Interviewer: What is the target, and where does the binder sit?

Designer: It is a YfiR family protein from an unclassified Sulfurovum, possibly a single domain of it. The site is a largely hydrophobic, mostly helical surface bordered by charged side chains. Every structure and outcome here is a computed prediction, with no assay behind it.

Interviewer: The target sequence is: MKKIIVAFLSLNLLLLASNQERDLQAVFIGRLAQFVQWNHPKEHLFRITIIGNNPFGDLLNRLYKKKKIDGKSVEIQYITRLEEIGQTDILFVALENQQEIQKVILYAIKNSILTIGTQRGFAQRGGIVQLSFVMQKPHLVINHKTAQYSNIKIQAPLLAIAQEIIKGDE

The starting design, an 85-residue minibinder, is: MSARLRRRFRRVLRRARRILRRLVDGDDDDDDDDDPADLAAMAGLFSAARRLFRELRDSDDDDDDDDIRVVQFIIRFLRLFLMPQ

Folding the sequences together gives this model.
């Protein structure tokens, strides 16, 4: 009897953790931006685009309705195809098809867009920020080489929290 | 991990989840005004997590490696919020 109760409680903790993963990702996007510098003309809006299956529902719109990023009001766009993309500072890649992900990564590098993804190997394939969860534990990988190629400077405090940093010459 | 350390670890996680919920659900009418209670809670958790990290690191139990990484992430993540901009 006690074994069944313990197993049930453990399963319920796992279910609650999925909402916390989404919440952490949403908060992290806004905070990490303060430690990133884009080398392009200043705009009056900070633009976040979600491509693919939006995991946040309306959370990003609610969270950043009044909050500013880098002193700018936040605009959030949701698209399903790359050709829909407008001006973007952060691109959250919620695609599953690897060929589409690679097209998006190449576009983002050419346009100095910070990419964030949650799939294993996203950073290895040229994504800049990978925030995934392994057994409900955060796993942060930063591809510093891709950031440099994208003319994006990542400041030391953000690099310091990564569990893994991908550098050049390897 | 000792039972005492496991209780403290669970407490650190509960505090971290509560802060995360406040950051997500907290909707102040003034965006320029950091909530002093939230900053104090983050600073208190930062100190508690650092103390726990040191005790886990000093523990001679290999089973704690994943738990140590979670506590270290909490410490580093809170540092981003507590740093001046």
């Amino acid at each position: 009897m006690k074994k069944i109760i313990v197993a049930f409680l453990s399963l319920n903790l796992l279910l609650l953790a999925s909402n916390q993963e989404r919440d952490l990702q949403a908060v992290f996007i806004g905070r990490l931006a303060q430690f990133v510098q884009w080398n392009h003309p200043k705009e009056h809006l900070f633009r976040i685009t979600i491509i693919g299956n939006n995991p946040f529902g309306d959370l990003l719109n609610r969270l950043y309705k009044k909050k500013k990023i880098d002193g700018k009001s936040v605009e959030i766009q949701y698209i399903t195809r790359l050709e829909e993309i407008g001006q973007t500072d952060i691109l959250f890649v919620a695609l599953e098809n690897q060929q589409e992900i690679q097209k998006v990564i190449l576009y983002a590098i050419k346009n100095s867009i910070l990419t964030i993804g949650t799939q294993r190997g996203f950073a290895q394939r040229g994504g800049i920020v990978q925030l995934s969860f392994v057994m409900q534990k955060p796993h942060l990988v930063i591809n510093h080489k891709t950031a440099q190629y994208s003319n994006i400077k990542i400041q030391a405090p953000l690099l310091a929290i990564a569990q893994e940093i991908i550098k050049g010459d390897e | 991990m000792s039972a005492r350390l496991r209780r403290r670890f669970r407490r650190v996680l509960r505090r971290a989840r509560r802060i995360l919920r406040r950051l997500v659900d907290g909707d102040d009418d003034d965006d320029d005004d950091d909530d002093p209670a939230d900053l104090a809670a983050m600073a208190g958790l930062f100190s508690a997590a650092r103390r726990l990290f040191r005790e886990l690191r000093d523990s001679d139990d290999d089973d704690d490696d994943d738990d140590i990484r979670v506590v270290q992430f909490i410490i580093r993540f809170l540092r981003l919020f507590l740093m001046p901009q």

How do they meet?

Designer: The binder's first helix lays L20, L23 and V24 over the target's stretch from Q20 to V27. Its third helix sets F73, F77, L80 and F81 against a surface that includes the target's L24, F28, F35 and I161. Each mutant is built on and compared with the incumbent, the best design so far.

Interviewer: What happens with L23V, V24I, F77Y and Q85L together?

Designer: They bring a large predicted loss, and the starting design stays. Beforehand, the binder's L23, V24 and F77 rest on the target's V27, D23, L24 and F28, while its Q85 hydrogen-bonds to the target's Q34. The mutant cannot be placed reliably, so no single mutation can be blamed.

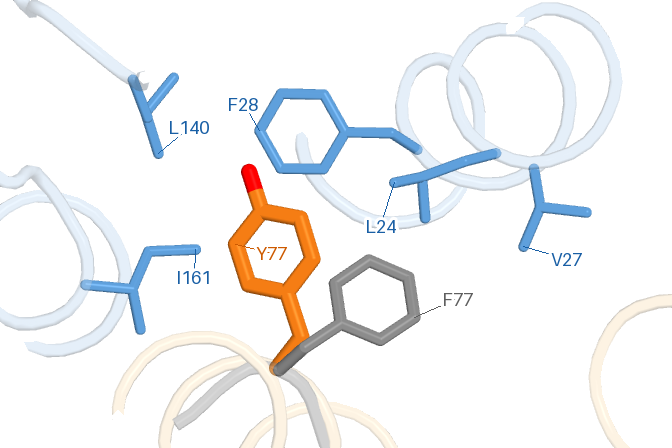
F77Y, laid onto the earlier pose near the target's L24, V27 and F28, with the old side chain gray, the new one orange and target residues blue. Only one of the repeated predictions is pictured each time, with dashes for its possible hydrogen bonds; the text goes by what most predictions agree on, which may be fewer bonds.

Interviewer: And D28A with D31G?

Designer: Computed binding goes up, making this the incumbent. Both lie in the binder's acidic loop, where only D31 grazed the target. Now both brush the target's K66 and K67, and the binder's D34 gains a salt bridge to the target's R31. Removing crowded negative charges may let the loop settle differently.

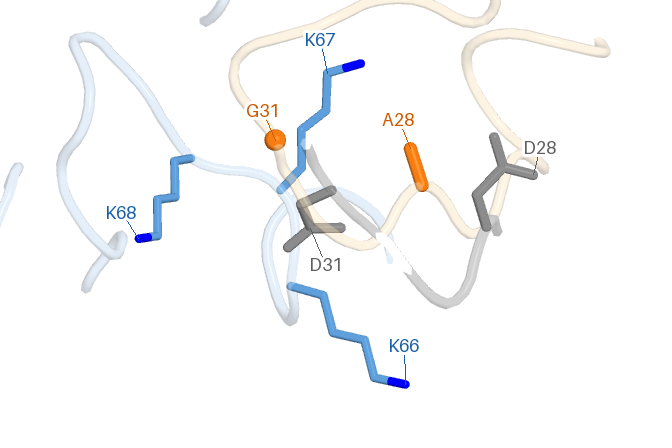
D28A and D31G beside the target's K66, K67 and K68.

Interviewer: What about D32E and R76K?

Designer: Predicted binding is about the same, so neither is kept. Loop position 32 loses a faint contact. In the third helix, lysine still lies against the target's I161 and hydrogen-bonds to the backbone of its A160, so another long, basic side chain seems acceptable.

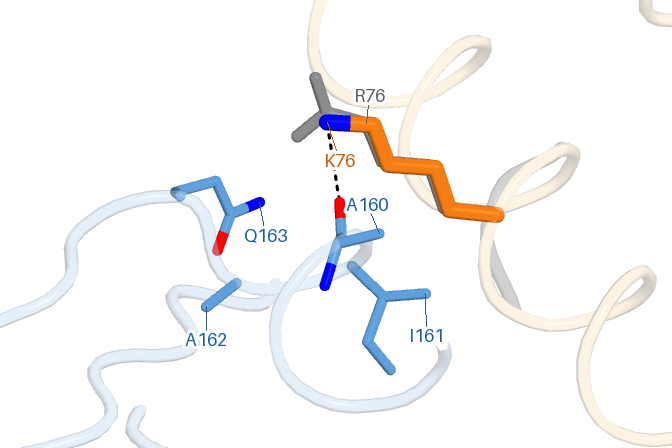
R76K near the target's A160, I161, A162 and Q163.

Interviewer: What does F9Y do?

Designer: It is predicted to improve binding and is carried forward. Neither ring has a lasting hold on the target from this first-helix position, and the binder's D29 loses a salt bridge to the target's K66. The contacts don't explain the gain.

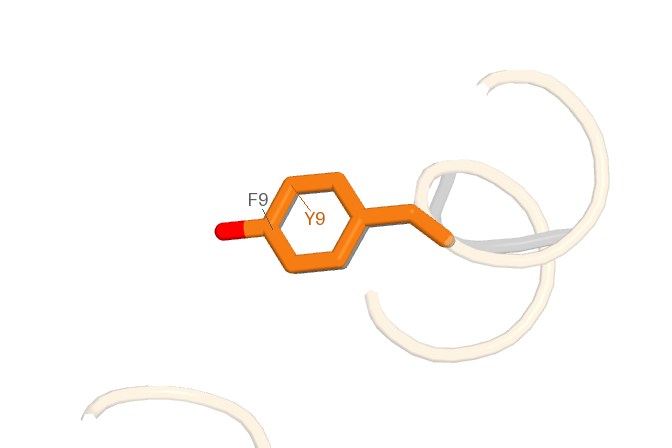
F9Y, with no target residue close enough to draw.

Interviewer: How do R76I and Q85A fare?

Designer: The mutant is far less likely to bind, by the model, and is dropped. Isoleucine still touches the target's I161 and the terminal alanine meets its Q34, but the pose shifts, with the binder's L80 leaving the target's P157 for F28. Position 76 may need length and a polar tip, though Q85A could also be responsible.

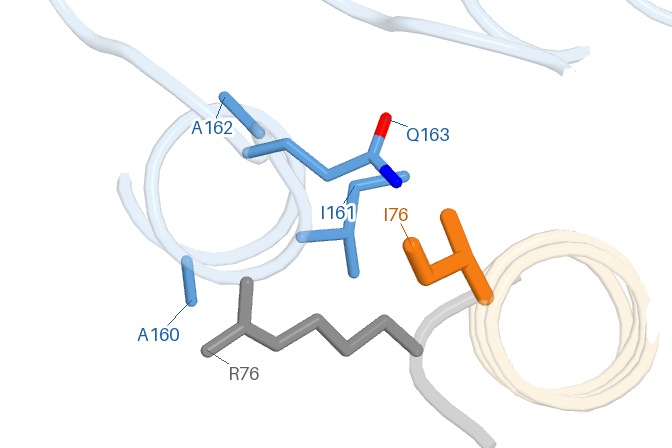
R76I beside the target's A160, I161, A162 and Q163.

Interviewer: And D34H with F77Y?

Designer: Computed binding falls sharply, so the incumbent stands. The binder's D34 only skimmed the target's R31, whereas F77 sat against the target's L24 and F28. No trustworthy pose emerges. Both mutants with Y77 fare badly, suggesting that a hydroxyl suits this greasy spot poorly, but neither tests it alone.

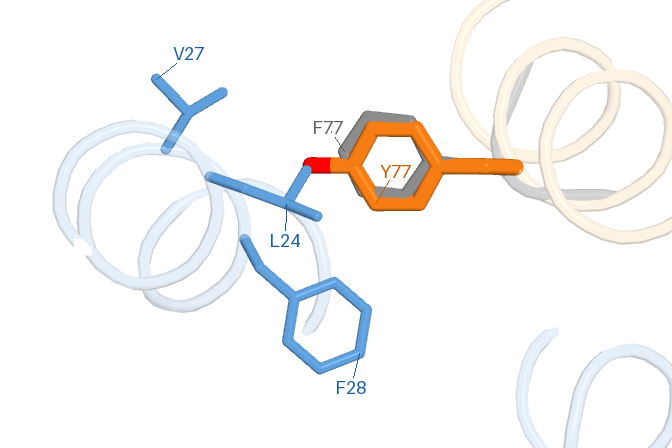
F77Y near the target's L24, V27 and F28.

Interviewer: What comes of L20V and L80A?

Designer: A large predicted loss, and both are discarded. The binder's L20 covered the target's D23, L24 and V27, and its L80 reached the target's R31, F35, P157 and I161. The mutant has no dependable placement. Shortening both leucines probably leaves gaps under both helices.

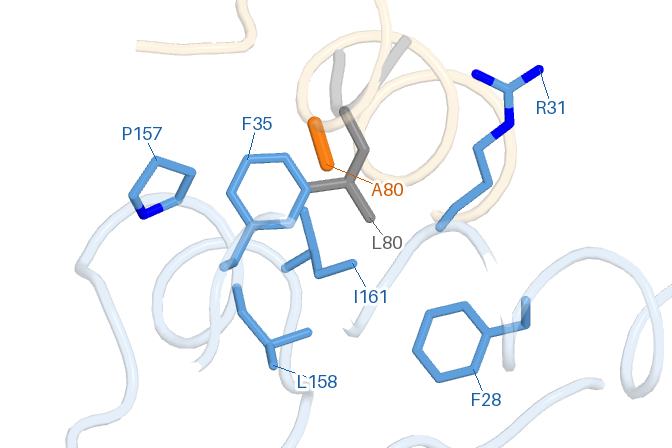
L80A amid the target's F28, R31, F35, P157, L158 and I161.

Interviewer: What about V24F with R76K?

Designer: This pair is predicted to impair binding severely and is not kept. The binder's V24 lay against the target's D23, and its R76 against the target's I161; now the pose is uncertain. Since lysine was tolerated earlier, the bulky ring is the likelier cause.

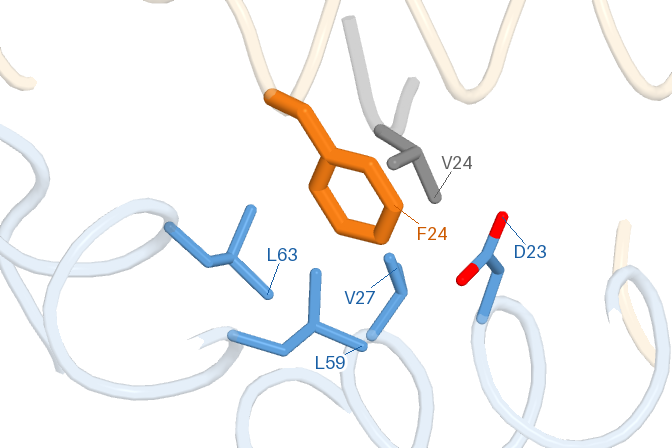
V24F near the target's D23, V27, L59 and L63.

Interviewer: And D38T with R69Y?

Designer: A predicted gain, giving a new incumbent. Position 38, in the second helix, stays clear of the target. In the third helix, R69 hardly reached the target's Q163, but tyrosine lies against the target's K137 and Q163 and hydrogen-bonds to its H139 and P138 backbone. The binder's L80 also trades the target's P157 for F28 and L158. Tyrosine plausibly helps by offering a flat ring and a hydroxyl while removing a positive charge beside a lysine, though it isn't tested alone.

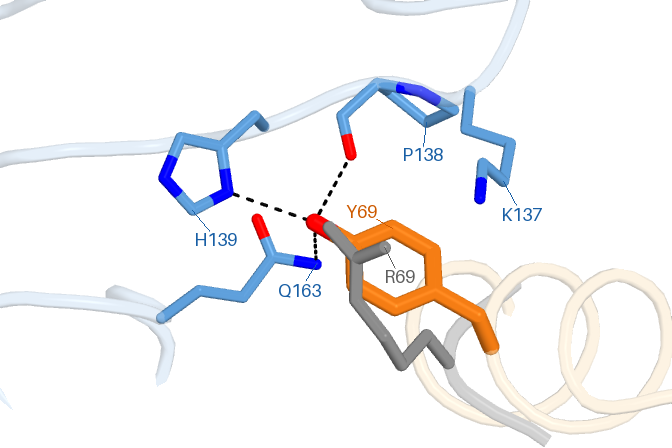
R69Y beside the target's K137, P138, H139 and Q163.

Interviewer: What do D32N and D33E change?

Designer: Computed binding holds about level, and the incumbent remains. Position 32 has no persistent contact either way, and position 33 gives up a glancing one with the target's K67. This part of the loop seems tolerant of conservative swaps.

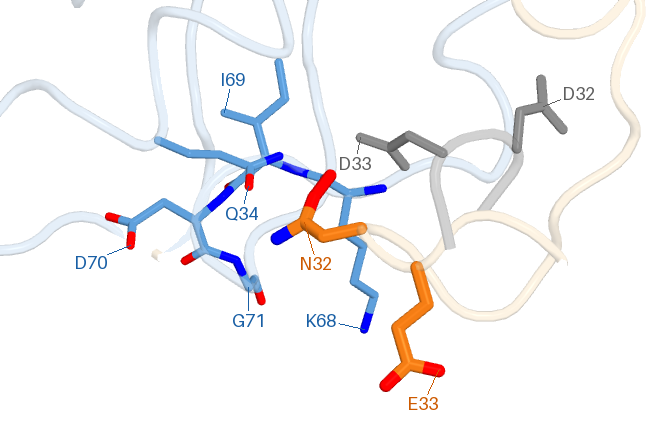
D32N and D33E near the target's Q34, K68 and D70, with the old binder laid onto the new pose.

Interviewer: How about L80V and F81W?

Designer: Computed binding goes down, so they are set aside. Valine keeps the target's F35 and picks up P157, but loses F28, R31, L158 and I161. Tryptophan still covers the target's V27 and R31, without the hydrogen bond to R31 made by F81's backbone. Further away, the binder's Y69 loses the target's K137 and P138. The changed shapes may unseat the helix.

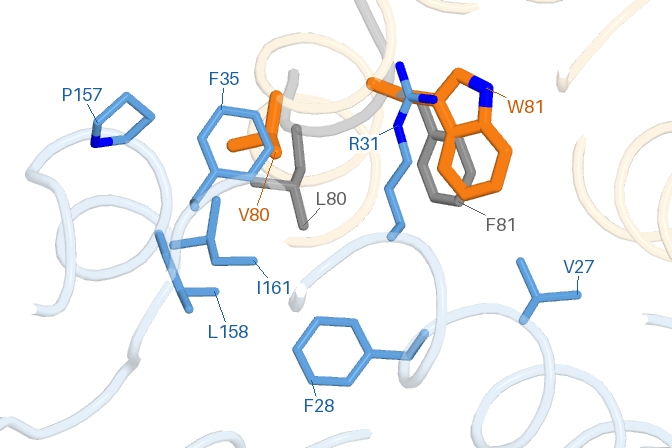
L80V and F81W among the target's V27, F28, R31, F35 and I161.

Interviewer: And V70I with Q85P?

Designer: This mutant is more likely to bind, by the model, and becomes the incumbent. Isoleucine keeps valine's contact with the target's K137. At the binder's tail, proline gives up a hydrogen bond to the target's Q34 but nestles against Q34 and F35. A stiffer, less polar end may help, as may the extra carbon at 70.

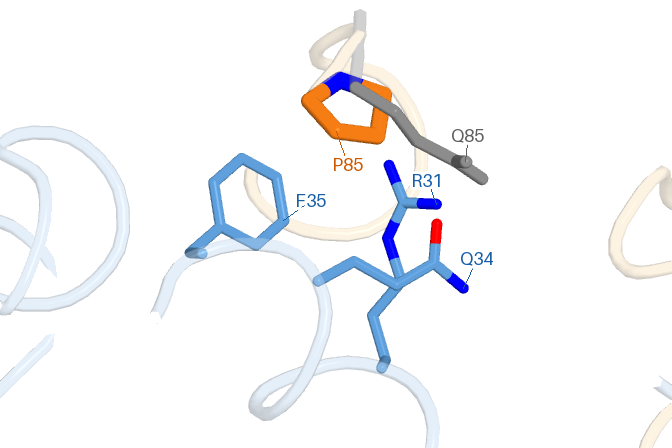
Q85P near the target's R31, Q34 and F35.

Interviewer: What does D67A do?

Designer: It leaves predicted binding essentially unchanged and isn't adopted. Neither side chain engages the target from this third-helix position, so the charge appears dispensable.

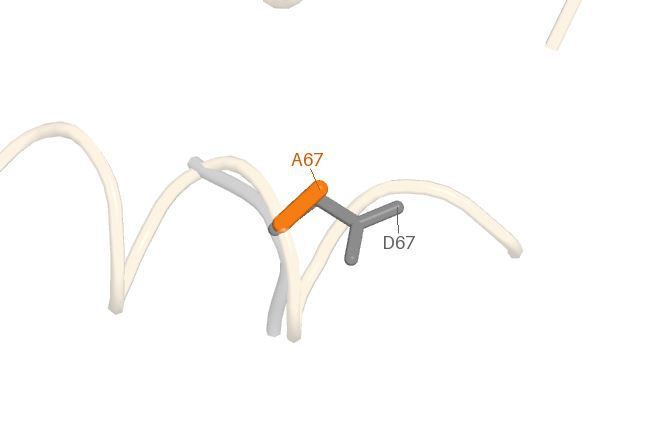
D67A, with no target residue within drawing range.

Interviewer: What about L23M and V24F?

Designer: They give a predicted loss, and the incumbent holds. Methionine still touches the target's V27, but a hydrogen bond from the binder's backbone to the target's K67 disappears. Phenylalanine extends beyond the target's D23 to V27, L59 and L63. Those added contacts don't explain the decline, but both mutants with F24 lose, hinting that the ring is too large.

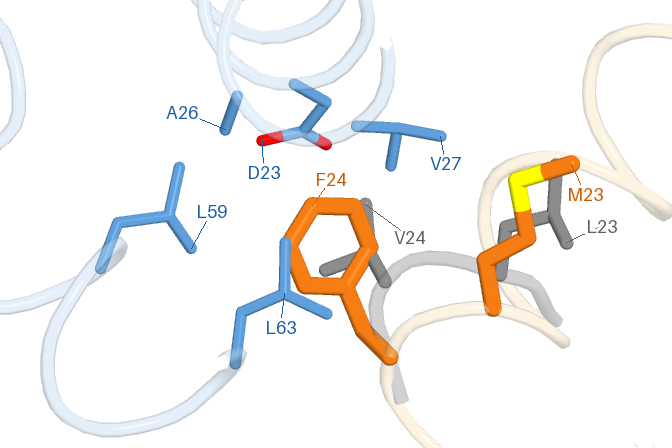
L23M and V24F beside the target's D23, V27, L59 and L63.

Interviewer: And D65A, D67A, Q72D and F77M together?

Designer: They are predicted to improve binding, and all are carried forward. The alanines make no lasting target contact, and D72 just grazes the target's Q163. Methionine keeps the target's F28 but releases L24. Meanwhile, the binder's Y69 gains a hydrogen bond to the target's Q163, its R76 gains one to the target's I161 backbone, and its F73 reaches the target's L131. Flexible methionine might let the helix seat better, and alanine favors helices, but the credit can't be divided.

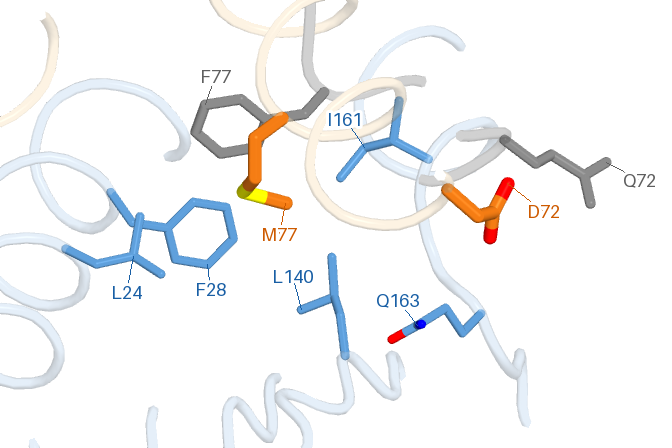
Q72D and F77M near the target's L24, F28, I161 and Q163.

Interviewer: How do R10L, D63F, Y69D and F73L fare?

Designer: Binding goes down in the model, so none is kept. Neither L10 nor F63 engages the target. Aspartate at 69 forms a salt bridge with the target's K137 but loses tyrosine's hydrogen bonds. Leucine at 73 retains the target's P138 while letting go of L24 and L131. The salt bridge probably can't replace what the rings supplied.

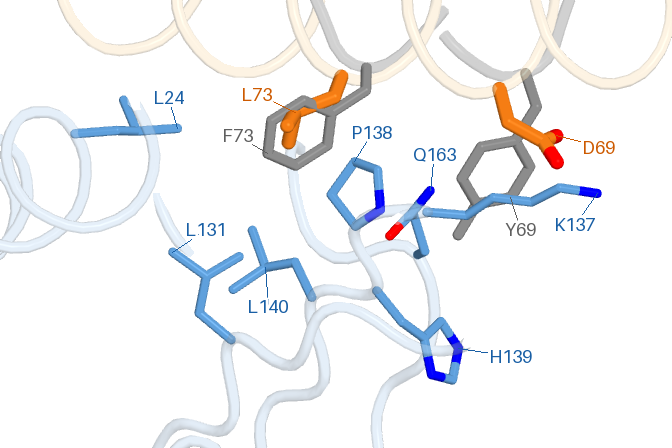
Y69D and F73L beside the target's L24, L131, K137, P138 and H139.

Interviewer: What happens with L20Y, D33E, D72A and R79A?

Designer: A steep predicted loss leaves the incumbent in place. Tyrosine touches only the target's L24, where leucine also covered Q20, D23 and V27. E33 swaps a salt bridge to the target's R31 for a hydrogen bond to its Q34, and the alanines lose the target's Q163 and I161. A poorly fitting Y20 is a reasonable suspect, without being isolated.

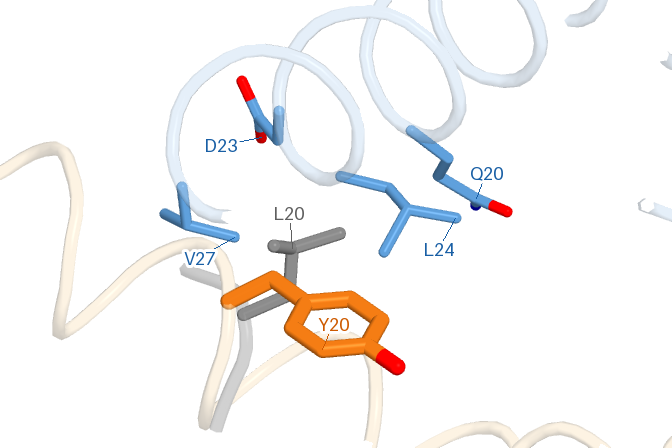
L20Y against the target's Q20, D23, L24 and V27.

Interviewer: Which design is best overall?

Designer: The one carrying F9Y, D28A, D31G, D38T, D65A, D67A, R69Y, V70I, Q72D, F77M and Q85P. Its predicted binding is far better than the start's, and its interface is modelled with confidence.

Its sequence is: MSARLRRRYRRVLRRARRILRRLVDGDADDGDDDDPATLAAMAGLFSAARRLFRELRDSDDDDDADAIYIVDFIIRMLRLFLMPP

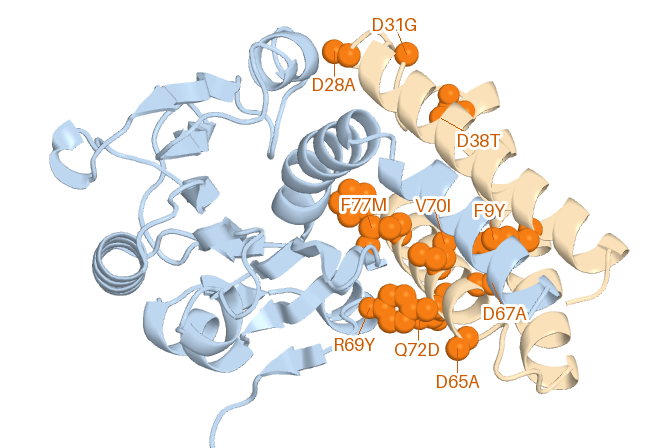
The whole final complex, with the target pale blue, the binder pale orange and side chains that differ from the start as orange spheres.

Interviewer: So what does this target want from a binder?

Designer: The predictions favor a well-fitted hydrophobic core. On the binder, that means leucine at 20 and a compact valine at 24, over the target's D23 region. It also means phenylalanine at 73 and 81, with methionine or phenylalanine at 77 and leucine at 80 meeting the target's F28.

Around that core, they favor tyrosine at 69 to hydrogen-bond near the target's H139, a long basic side chain at 76 beside the target's I161, and isoleucine at 70 with proline at 85. The binder's D33 and D66 supply salt bridges to the target's R31, K67 and K137, while several other aspartates appear expendable.

The predictions disfavor mutants that shrink 20, 73 or 80, put a ring at 20 or 24, or place tyrosine at 77. Those mutations all came with others, so each warning is an inference.